Client: My target is a DUF2190 family protein, with this sequence: MRLSDGKKIVATVPTGGFKKDVPCLLGALLVVPNFTAAAGDTAVCYTQGHFDGPIKTGDSVSFESEAAYFKNGEFTKTKPTASGDLSQPVGVFIDSGVLLTGGVLTEFVT

The starting binder is a nanobody: EVQLVESGGGVVQPGRSLRLSCAASGFTFSRYNMHWVRQAPGKGLEWIGNIDDDGDAVYNPSLKSLVTISRDDSTNTLYLQMNSLRAEDTAIYYCARGRGGYYYGGPFDGFESWGKGTLVTVSS

The two are predicted to dock like this:
């Protein structure tokens, strides 16, 4: 049985909470919360879509489908290198925003 | 061995400013994202903000106008500048070395190493 189209899911909000429109990791998935919610609540979040940010200031992004990474609460074109950073892309920069592709995120800097 | 040592705490009057330091050793400081957190008496941990390896800082929105985080990789030192201190800023302040970019909504259990803290008391 199909539970949903998978573009939005209902999730139990993790420790630290959700903040509306601020991306965060939910296990191996980067999600964008639909509204601010406390840890333990049930909330809707996007698993994919086209979002306007937040994009790291100064990255000089051309929006030509270049790889987008997620570091420190922001999307960046620069692959992160600090220990524990997410080292794989989460989507692409296109049309003045970030297209999140909903991939499984398992590669971190050691 | 990873060590983080906070200093600069003490008793200050409301409205004053205070700068805290965190001396780091036992690891390549420049390769790590660093965090400040605090714990007021009888309360849970509150994330103040972080600074990444590029020197870009992100703050708890409720504290953004009151705090500044900086780092000096040549001296392995993390700083927290606090302005216009209020009684509610009384807390133990910790620096922490964390995994990855902790975002709003990230779990505090991702911090690998913590200092022992420095107490700031704001009292008239």
């Amino acid at each position: 049985m199909r539970l949903s189209d998978g573009k939005k899911i209902v999730a139990t909000v993790p420790t630290g909470g959700f903040k509306k429109d601020v991306p965060c990791l939910l296990g191996a998935l980067l999600v964008v919360p639909n509204f601010t919610a406390a840890a333990g609540d049930t909330a809707v979040c996007y698993t994919q879509g086209h979002f306007d940010g937040p994009i790291k200031t100064g990255d000089s992004v051309s929006f030509e489908s270049e790889a987008a990474y997620f570091k420190n609460g922001e999307f960046t074109k620069t692959k992160p290198t600090a220990s524990g950073d997410l080292s794989q892309p989460v989507g692409v920069f296109i049309d003045s925003g970030v297209l999140l592709t909903g991939g499984v995120l398992t590669e971190f800097v050691t | 061995e990873v060590q983080l040592v906070e200093s600069g705490g003490g008793v200050v009057q409301p409205g004053r400013s205070l700068r805290l330091s965190c001396a780091a050793s036992g690891f390549t400081f420049s390769r790590y994202n660093m965090h400040w957190v605090r714990q007021a008496p009888g309360k849970g941990l509150e994330w103040i903000g972080n600074i990444d390896d590029d020197g870009d800082a992100v703050y708890n929105p409720s504290l953004k106008s009151l705090v500044t985080i900086s780092r000096d990789d040549s001296t392995n030192t993390l700083y927290l500048q606090m302005n216009s201190l209020r009684a509610e800023d009384t807390a133990i302040y910790y620096c922490a070395r964390g995994r990855g970019g902790y975002y709003y909504g990230g779990p505090f259990d991702g911090f690998e190493s913590w200092g022992k803290g420095t107490l700031v008391t704001v009292s008239s």

How does it sit on the target?

Consultant: Every structure and binding effect here is computed, not measured. Numbering runs sequentially along each chain, without an antibody scheme.

In the binder's CDR1, Arg31 hydrogen-bonds to the backbone of target Ser83 and Thr110, and Asn33 to target Asp85. In CDR2, Asp53 and Asp56 form salt bridges with target Lys71 and Lys56 respectively, while Asn50 hydrogen-bonds to target Asn72. CDR3 lies against target Thr15, Lys19, Val22 and Gly84. This is our first parent sequence, meaning the best design so far, against which a candidate is judged.

Client: What happens with Asp53→Phe, Gly98→Glu and Tyr103→Val in the binder?

Consultant: That candidate is predicted to bind worse. Phenylalanine cannot keep Asp53's salt bridge with target Lys71, whereas the other two positions only graze the target in the parent sequence. Losing the charge may matter, but the candidate has no reliable pose to show it.

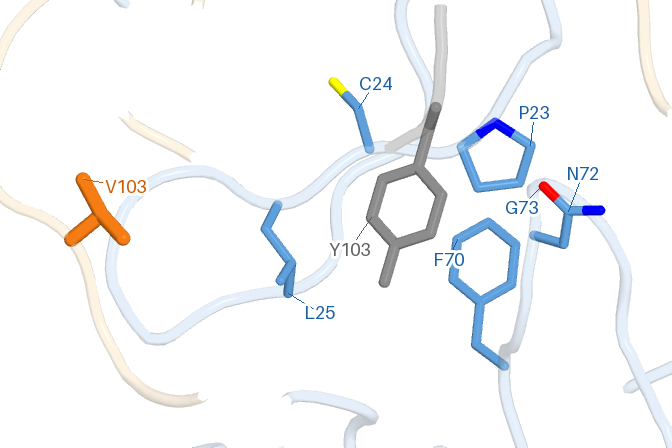
Tyr103→Val overlaid on the parent pose, with the old side chain gray, the new one orange, and target residues, including Asn72 and Gly73, blue. Here and below, any dashes link polar atoms that lie close in one sampled model; the description keeps to bonds found in a majority of the models.

Client: And Asn50→Gln, Asp53→Leu and Gly105→Gln?

Consultant: Together they are expected to reduce affinity. Leucine removes the charge facing target Lys71, and a longer amide at 50 might miss target Asn72. Both ideas are inferences, since the binder's placement is uncertain.

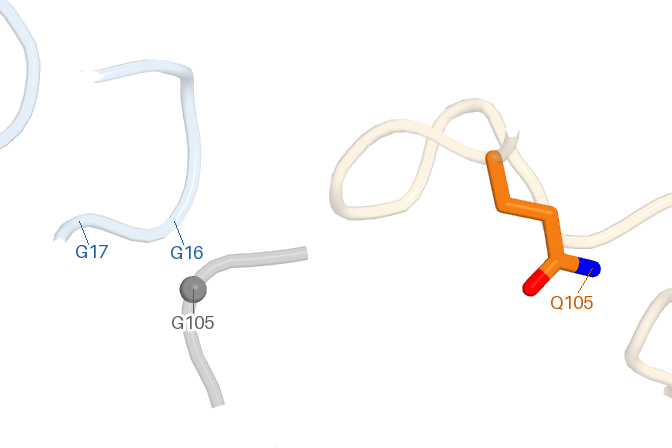
Gly105→Gln overlaid on the parent pose, beside target Gly16 and Gly17.

Client: What about Arg31→Asn, Tyr32→His and Tyr103→Val?

Consultant: This set is predicted to weaken binding. In the parent sequence, Arg31 reaches the backbone of target Thr110 and Tyr32 rests on target Ser83. Shorter side chains may fall short of them, though no dependable pose emerges.

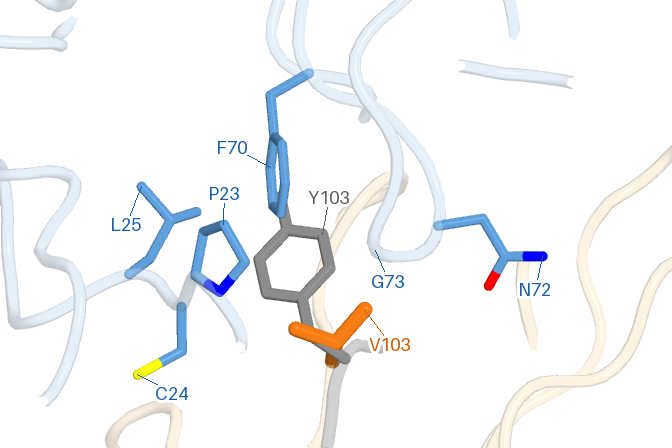
Tyr103→Val near target Cys24, Leu25, Asn72 and Gly73.

Client: Suppose we combine Arg31→Asp, Tyr104→Phe and Phe111→Leu.

Consultant: Predicted affinity falls. Aspartate reverses the charge at 31 and shortens its reach, while phenylalanine removes the hydroxyl from a ring lying on target Lys19 and Val22. Binder Phe111 has no lasting target contact to lose. With the pose unresolved, I cannot apportion the effect.

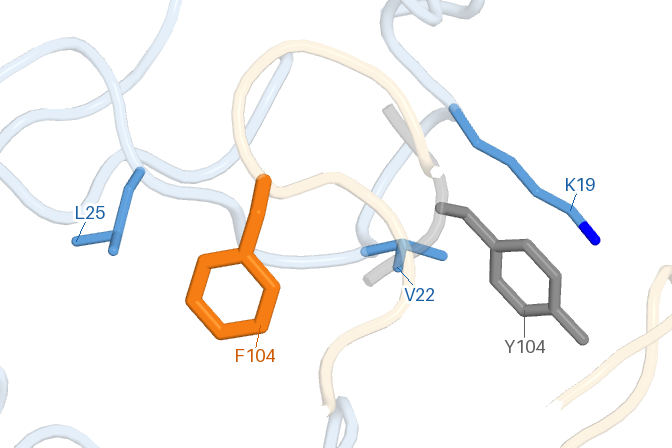
Tyr104→Phe overlaid on the parent pose, with target Lys19, Val22 and Leu25.

Client: How does Tyr102→Arg do alone?

Consultant: It is predicted to bind worse than the parent sequence. The tyrosine only brushes target Asn72 and the arginine cannot be placed reliably, so the contacts do not explain this result.

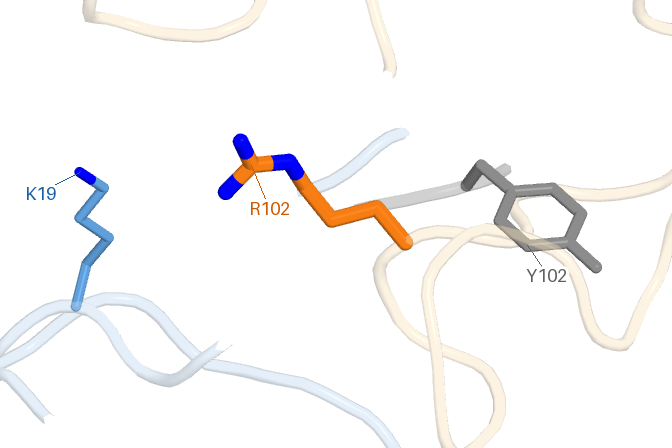
Tyr102→Arg with target Lys19.

Client: And Gly100→Gln?

Consultant: That substitution is expected to reduce affinity. Gly100 shares a backbone hydrogen bond with target Gly84. Such a close approach may need glycine's small size or flexibility, although the new geometry is uncertain.

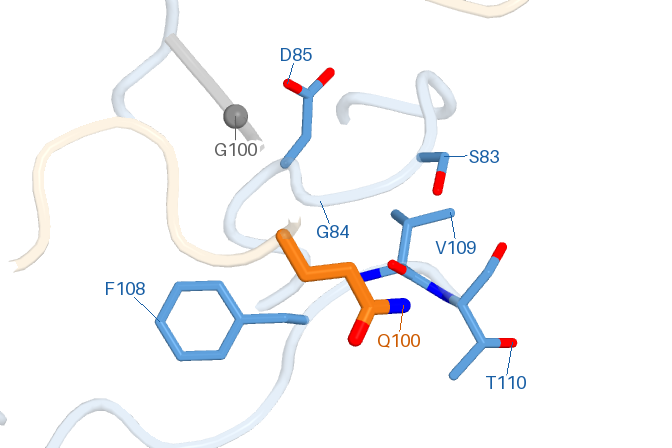
Gly100→Gln overlaid on the parent pose, near target Ser83, Gly84 and Asp85.

Client: What does Gly106→Tyr do?

Consultant: Predicted binding is essentially unchanged, and the parent sequence stays. Glycine skims target Gly16, and tyrosine merely skims target Thr15. A large ring seems to add little without a surface to settle against.

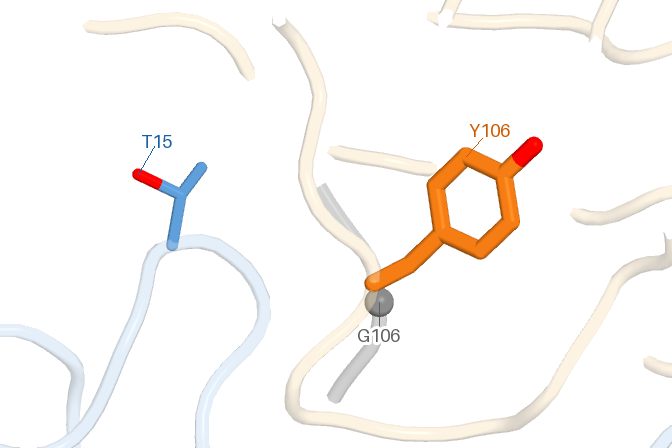
Gly106→Tyr beside target Thr15.

Client: How about Asn33→Ser, Gly100→Ser and Pro107→Arg?

Consultant: The combination is predicted to weaken binding. The original residues contact target Asp85, Gly84 and Thr15 respectively, so it may disturb several parts of the interface at once. No trustworthy pose shows what replaces those contacts.

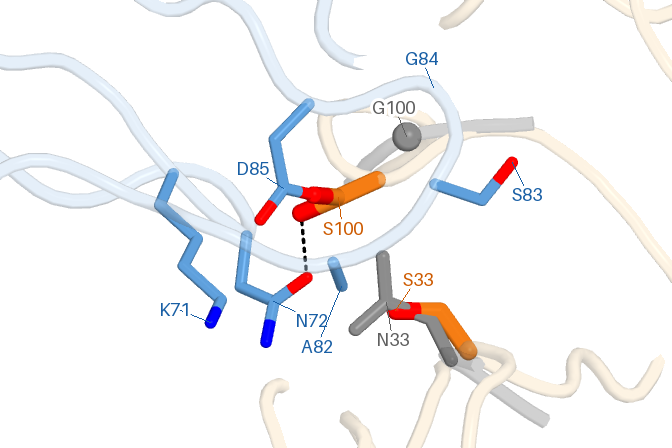
Gly100→Ser and Asn33→Ser with target Asn72, Gly84 and Asp85.

Client: And Arg31→Asp, Tyr32→Ser and Asp54→Glu?

Consultant: This candidate is expected to bind worse. It gives up the arginine that reaches target Thr110 and the ring on target Ser83, while Asp54 is only at the fringe of target Lys56. The CDR1 changes are plausible causes, but the pose is unsettled.

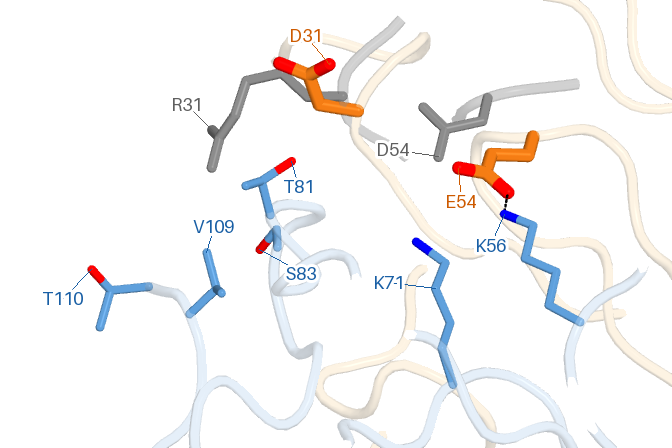
Arg31→Asp and Asp54→Glu with target Lys56, Lys71, Ser83 and Thr110.

Client: What about Asn33→Tyr?

Consultant: It is predicted to strengthen binding greatly, and this candidate becomes the parent sequence. Tyrosine keeps a hydrogen bond to target Asp85 and also packs against target Asn72, Ala82 and Asp85. Elsewhere, the backbone of binder Gly101 gains a hydrogen bond to target Asn72. The ring probably fills space that asparagine leaves open, while still offering a polar partner.

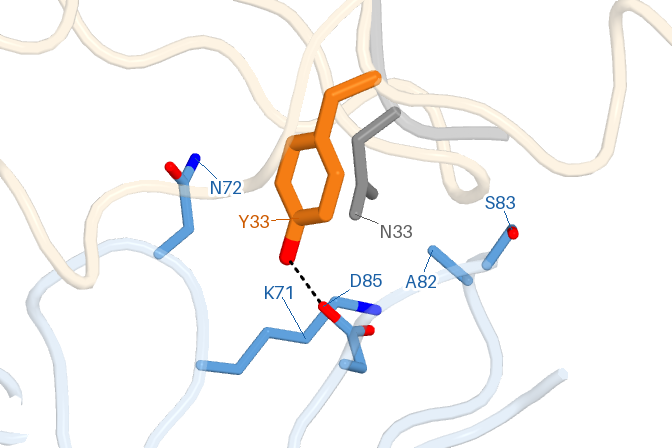
Asn33→Tyr among target Asn72, Ala82 and Asp85.

Client: From there, what do Asp53→Phe, Gly101→Tyr and Tyr104→Met do?

Consultant: They are expected to reduce affinity sharply. In the parent sequence, Asp53 now hydrogen-bonds to target Thr81 and the Ala82 backbone, besides pairing with target Lys71. Phenylalanine's side chain can do none of that, and the ring on target Lys19 and Val22 goes too. Without a credible pose, the cause stays open.

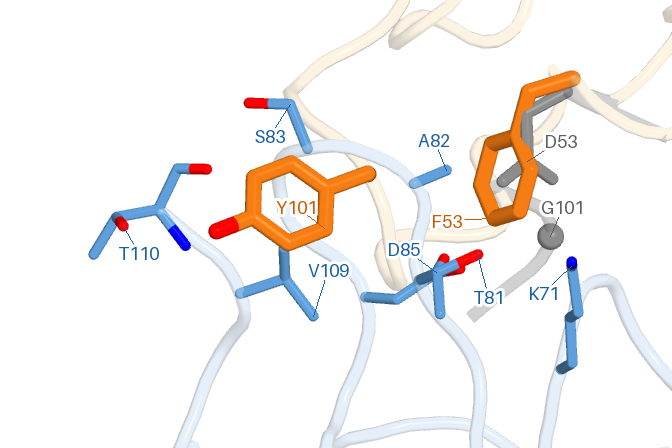
Asp53→Phe and Gly101→Tyr overlaid on the parent pose, with target Lys71, Thr81, Ala82 and Asp85.

Client: And Asp53→Gln, Asp56→Gly and Tyr104→Val?

Consultant: That candidate is predicted to bind far worse. Gln53 hydrogen-bonds to target Lys71 and Thr81, but the salt bridges from 53 and 56 are gone, and Val104 loses steady contact with the target. The pose shifts, and binder Tyr33 gains a hydrogen bond to target Lys71. Neutral hydrogen bonds apparently cannot make up for the lost charges and packing together.

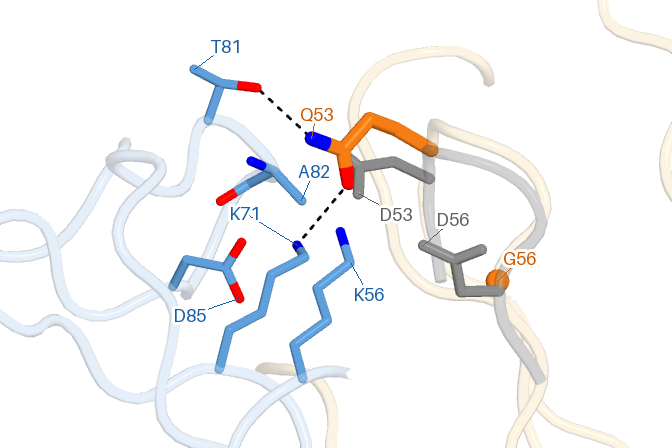
Asp53→Gln and Asp56→Gly with target Lys56, Lys71 and Thr81.

Client: What happens with Tyr33→Thr?

Consultant: A large loss of affinity is predicted, and the pose becomes unreliable. Threonine has a hydroxyl, but is probably too short to cover target Asn72 and Ala82 while reaching Asp85. That fits tyrosine's advantage over asparagine.

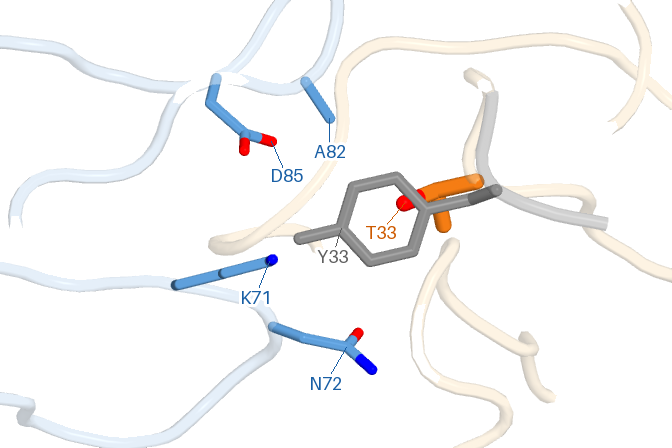
Tyr33→Thr among target Lys71, Asn72, Ala82 and Asp85.

Client: How do Gly101→Leu, Tyr102→Arg and Pro107→Asp fare?

Consultant: They are expected to enhance affinity, and all three enter the parent sequence. Leu101 keeps the backbone hydrogen bond to target Asn72, packs against that residue and adds a backbone bond with target Gly73. Arg102 pairs backbone to backbone with target Leu25, where tyrosine only grazes target Cys24. Position 107 has no stable contact either way.

No single substitution earns the credit. Tyr102→Arg alone is predicted to weaken the starting design's binding, so its effect may depend on its neighbors or be outweighed here.

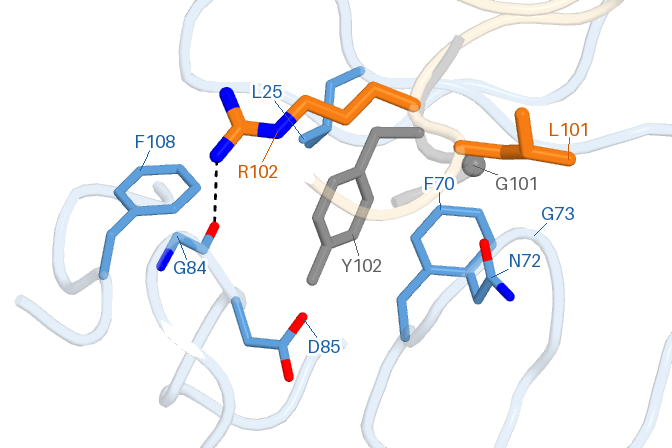
Tyr102→Arg and Gly101→Leu with target Leu25, Asn72 and Gly73.

Client: What about Tyr32→Ser, Asp56→Glu and Leu101→Ile?

Consultant: This candidate is predicted to bind better and takes over as the parent sequence. Glu56 keeps the salt bridge with target Lys56, despite lying near target Glu74. Ser32 leaves target Ser83, and Ile101 only lightly touches target Thr15, Gly16 and Asn72.

The binder also shifts. Its Arg102 engages target Asn72 and Gly73, and its Tyr103 settles on target Thr15, while its Asp52 and Asp54 lose salt bridges to target Lys71. The benefit may come from reseating CDR3, since the substituted residues' own contacts do not account for it.

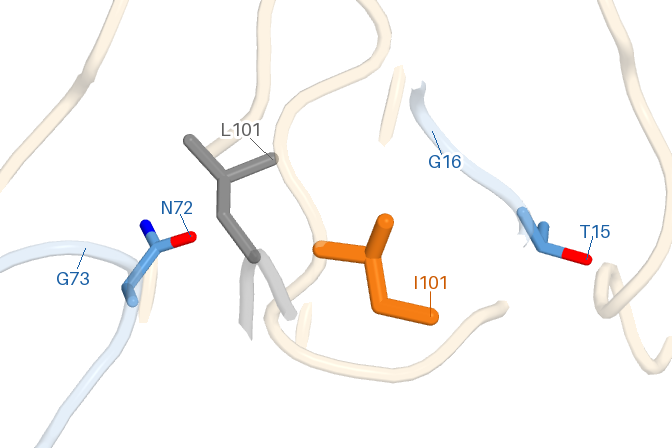
Leu101→Ile near target Thr15, Gly16, Asn72 and Gly73.

Client: And Asp53→Tyr alone?

Consultant: It is predicted to weaken binding severely. Tyrosine lies against target Lys71 and Ala82 and hydrogen-bonds to target Asp85 and the Thr81 backbone, but cannot form the salt bridge. Binder Asp52 and Asp54 pair with that lysine instead, yet binder Tyr33 stops packing on it, and Arg31 loses its bonds to target Ser83 and Thr110. A compact acid at 53 seems to suit both the lysine and the seating of CDR1.

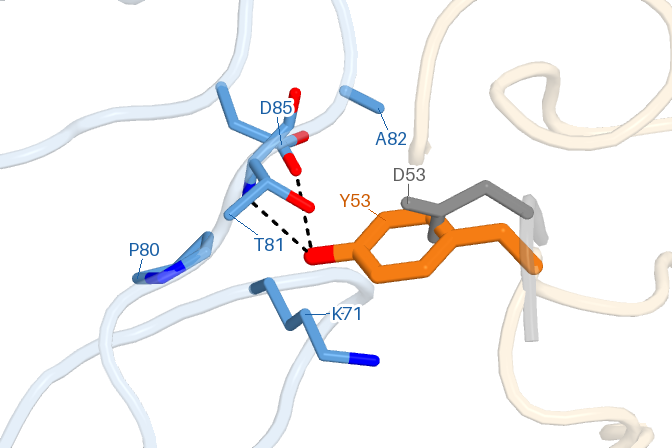
Asp53→Tyr with target Lys71, Thr81, Ala82 and Asp85.

Client: What do Arg99→Pro, Tyr103→Asn and Asp109→Tyr give?

Consultant: Much weaker binding is expected. Position 103 leaves target Thr15 and Gly16 for Cys24, and binder Arg102 loses its hydrogen bond to target Asn72 and its packing on Gly73. New contacts, including binder Tyr109 on target Thr15, apparently do not compensate. Position 99 has no steady target contact, though proline could reshape the loop.

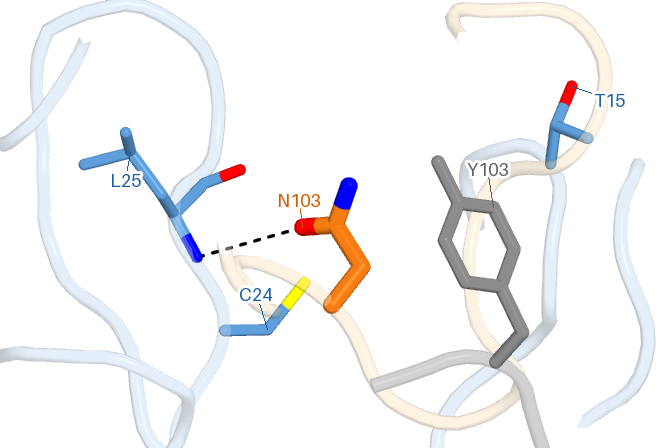
Tyr103→Asn with target Thr15, Cys24 and Leu25, the parent binder overlaid on the candidate's pose.

Client: How about Ile101→Phe?

Consultant: That substitution is expected to reduce affinity greatly. Phe101 gains a backbone hydrogen bond to target Asn72, but binder Glu56 loses its salt bridge with target Lys56, and Tyr103 comes off target Thr15. The bulkier ring may unsettle the wider interface, even though isoleucine makes little contact itself.

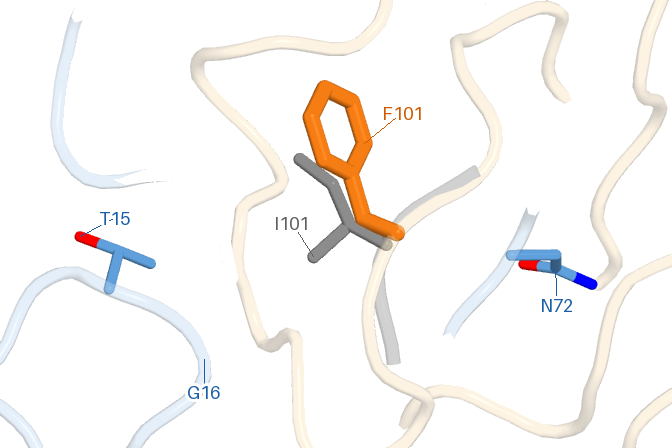
Ile101→Phe near target Thr15, Gly16 and Asn72.

Client: And Asp52→Asn, Ile101→Val and Tyr104→Leu?

Consultant: This candidate is predicted to bind much worse. In the parent sequence, Asp52 rests on target Lys71, while Tyr104 lies on target Lys19 and shares a backbone bond with target Gly16. Losing the charge or the ring could matter, but there is no firm pose to judge from.

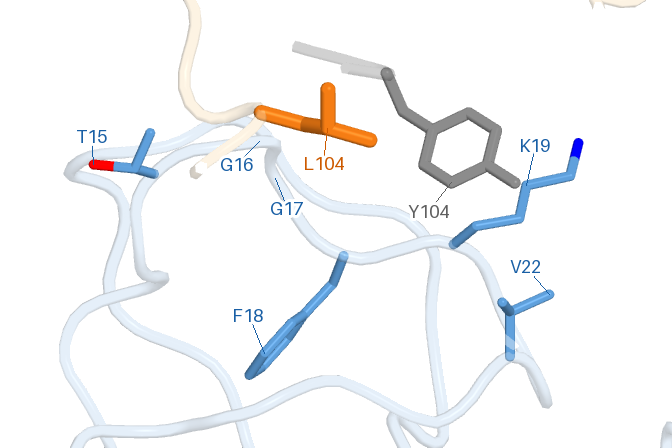
Tyr104→Leu overlaid on the parent pose, with target Gly16, Lys19 and Val22.

Client: Which design comes out best overall?

Consultant: The one carrying Tyr32→Ser, Asn33→Tyr, Asp56→Glu, Gly101→Ile, Tyr102→Arg and Pro107→Asp. It is predicted to bind far better than the start, and its interface is modelled with confidence.

Its sequence is: EVQLVESGGGVVQPGRSLRLSCAASGFTFSRSYMHWVRQAPGKGLEWIGNIDDDGEAVYNPSLKSLVTISRDDSTNTLYLQMNSLRAEDTAIYYCARGRGIRYYGGDFDGFESWGKGTLVTVSS

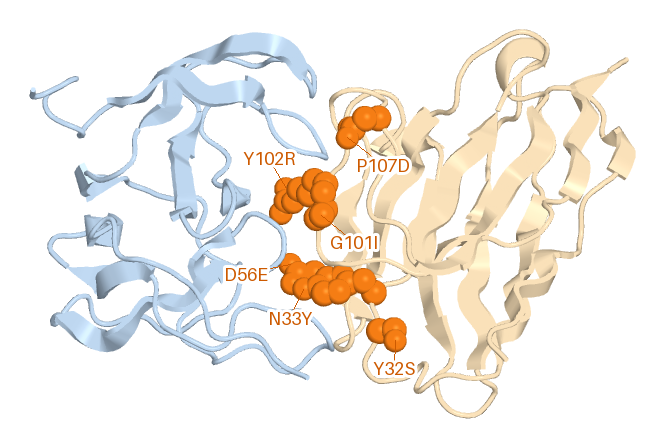
The whole final complex, with the target pale blue, the binder pale orange and side chains that differ from the start as orange spheres.

Client: So what does this target want from a binder?

Consultant: The predictions most clearly favor tyrosine at binder position 33, packing across target Lys71, Asn72, Ala82 and Asp85 while hydrogen-bonding to Lys71 and Asp85, and aspartate at 53 to pair with Lys71. Single substitutions support both. They also lean toward an acid at 56 facing target Lys56, and arginine at 31 reaching the backbone of target Thr110, though those positions change only in combinations.

In CDR3, they favor a medium aliphatic residue at 101, alongside Arg102 against target Asn72 and Gly73, and tyrosines at 103 and 104 over target Thr15, Gly16 and Lys19. That evidence mostly concerns the loop as a whole.

They argue against small residues at 33, uncharged replacements at 53, aromatic rings at 101 and, at least in the starting design, replacing Gly100. A new local contact can come with weaker predicted binding when contacts elsewhere are lost, so judge each substitution across the whole interface.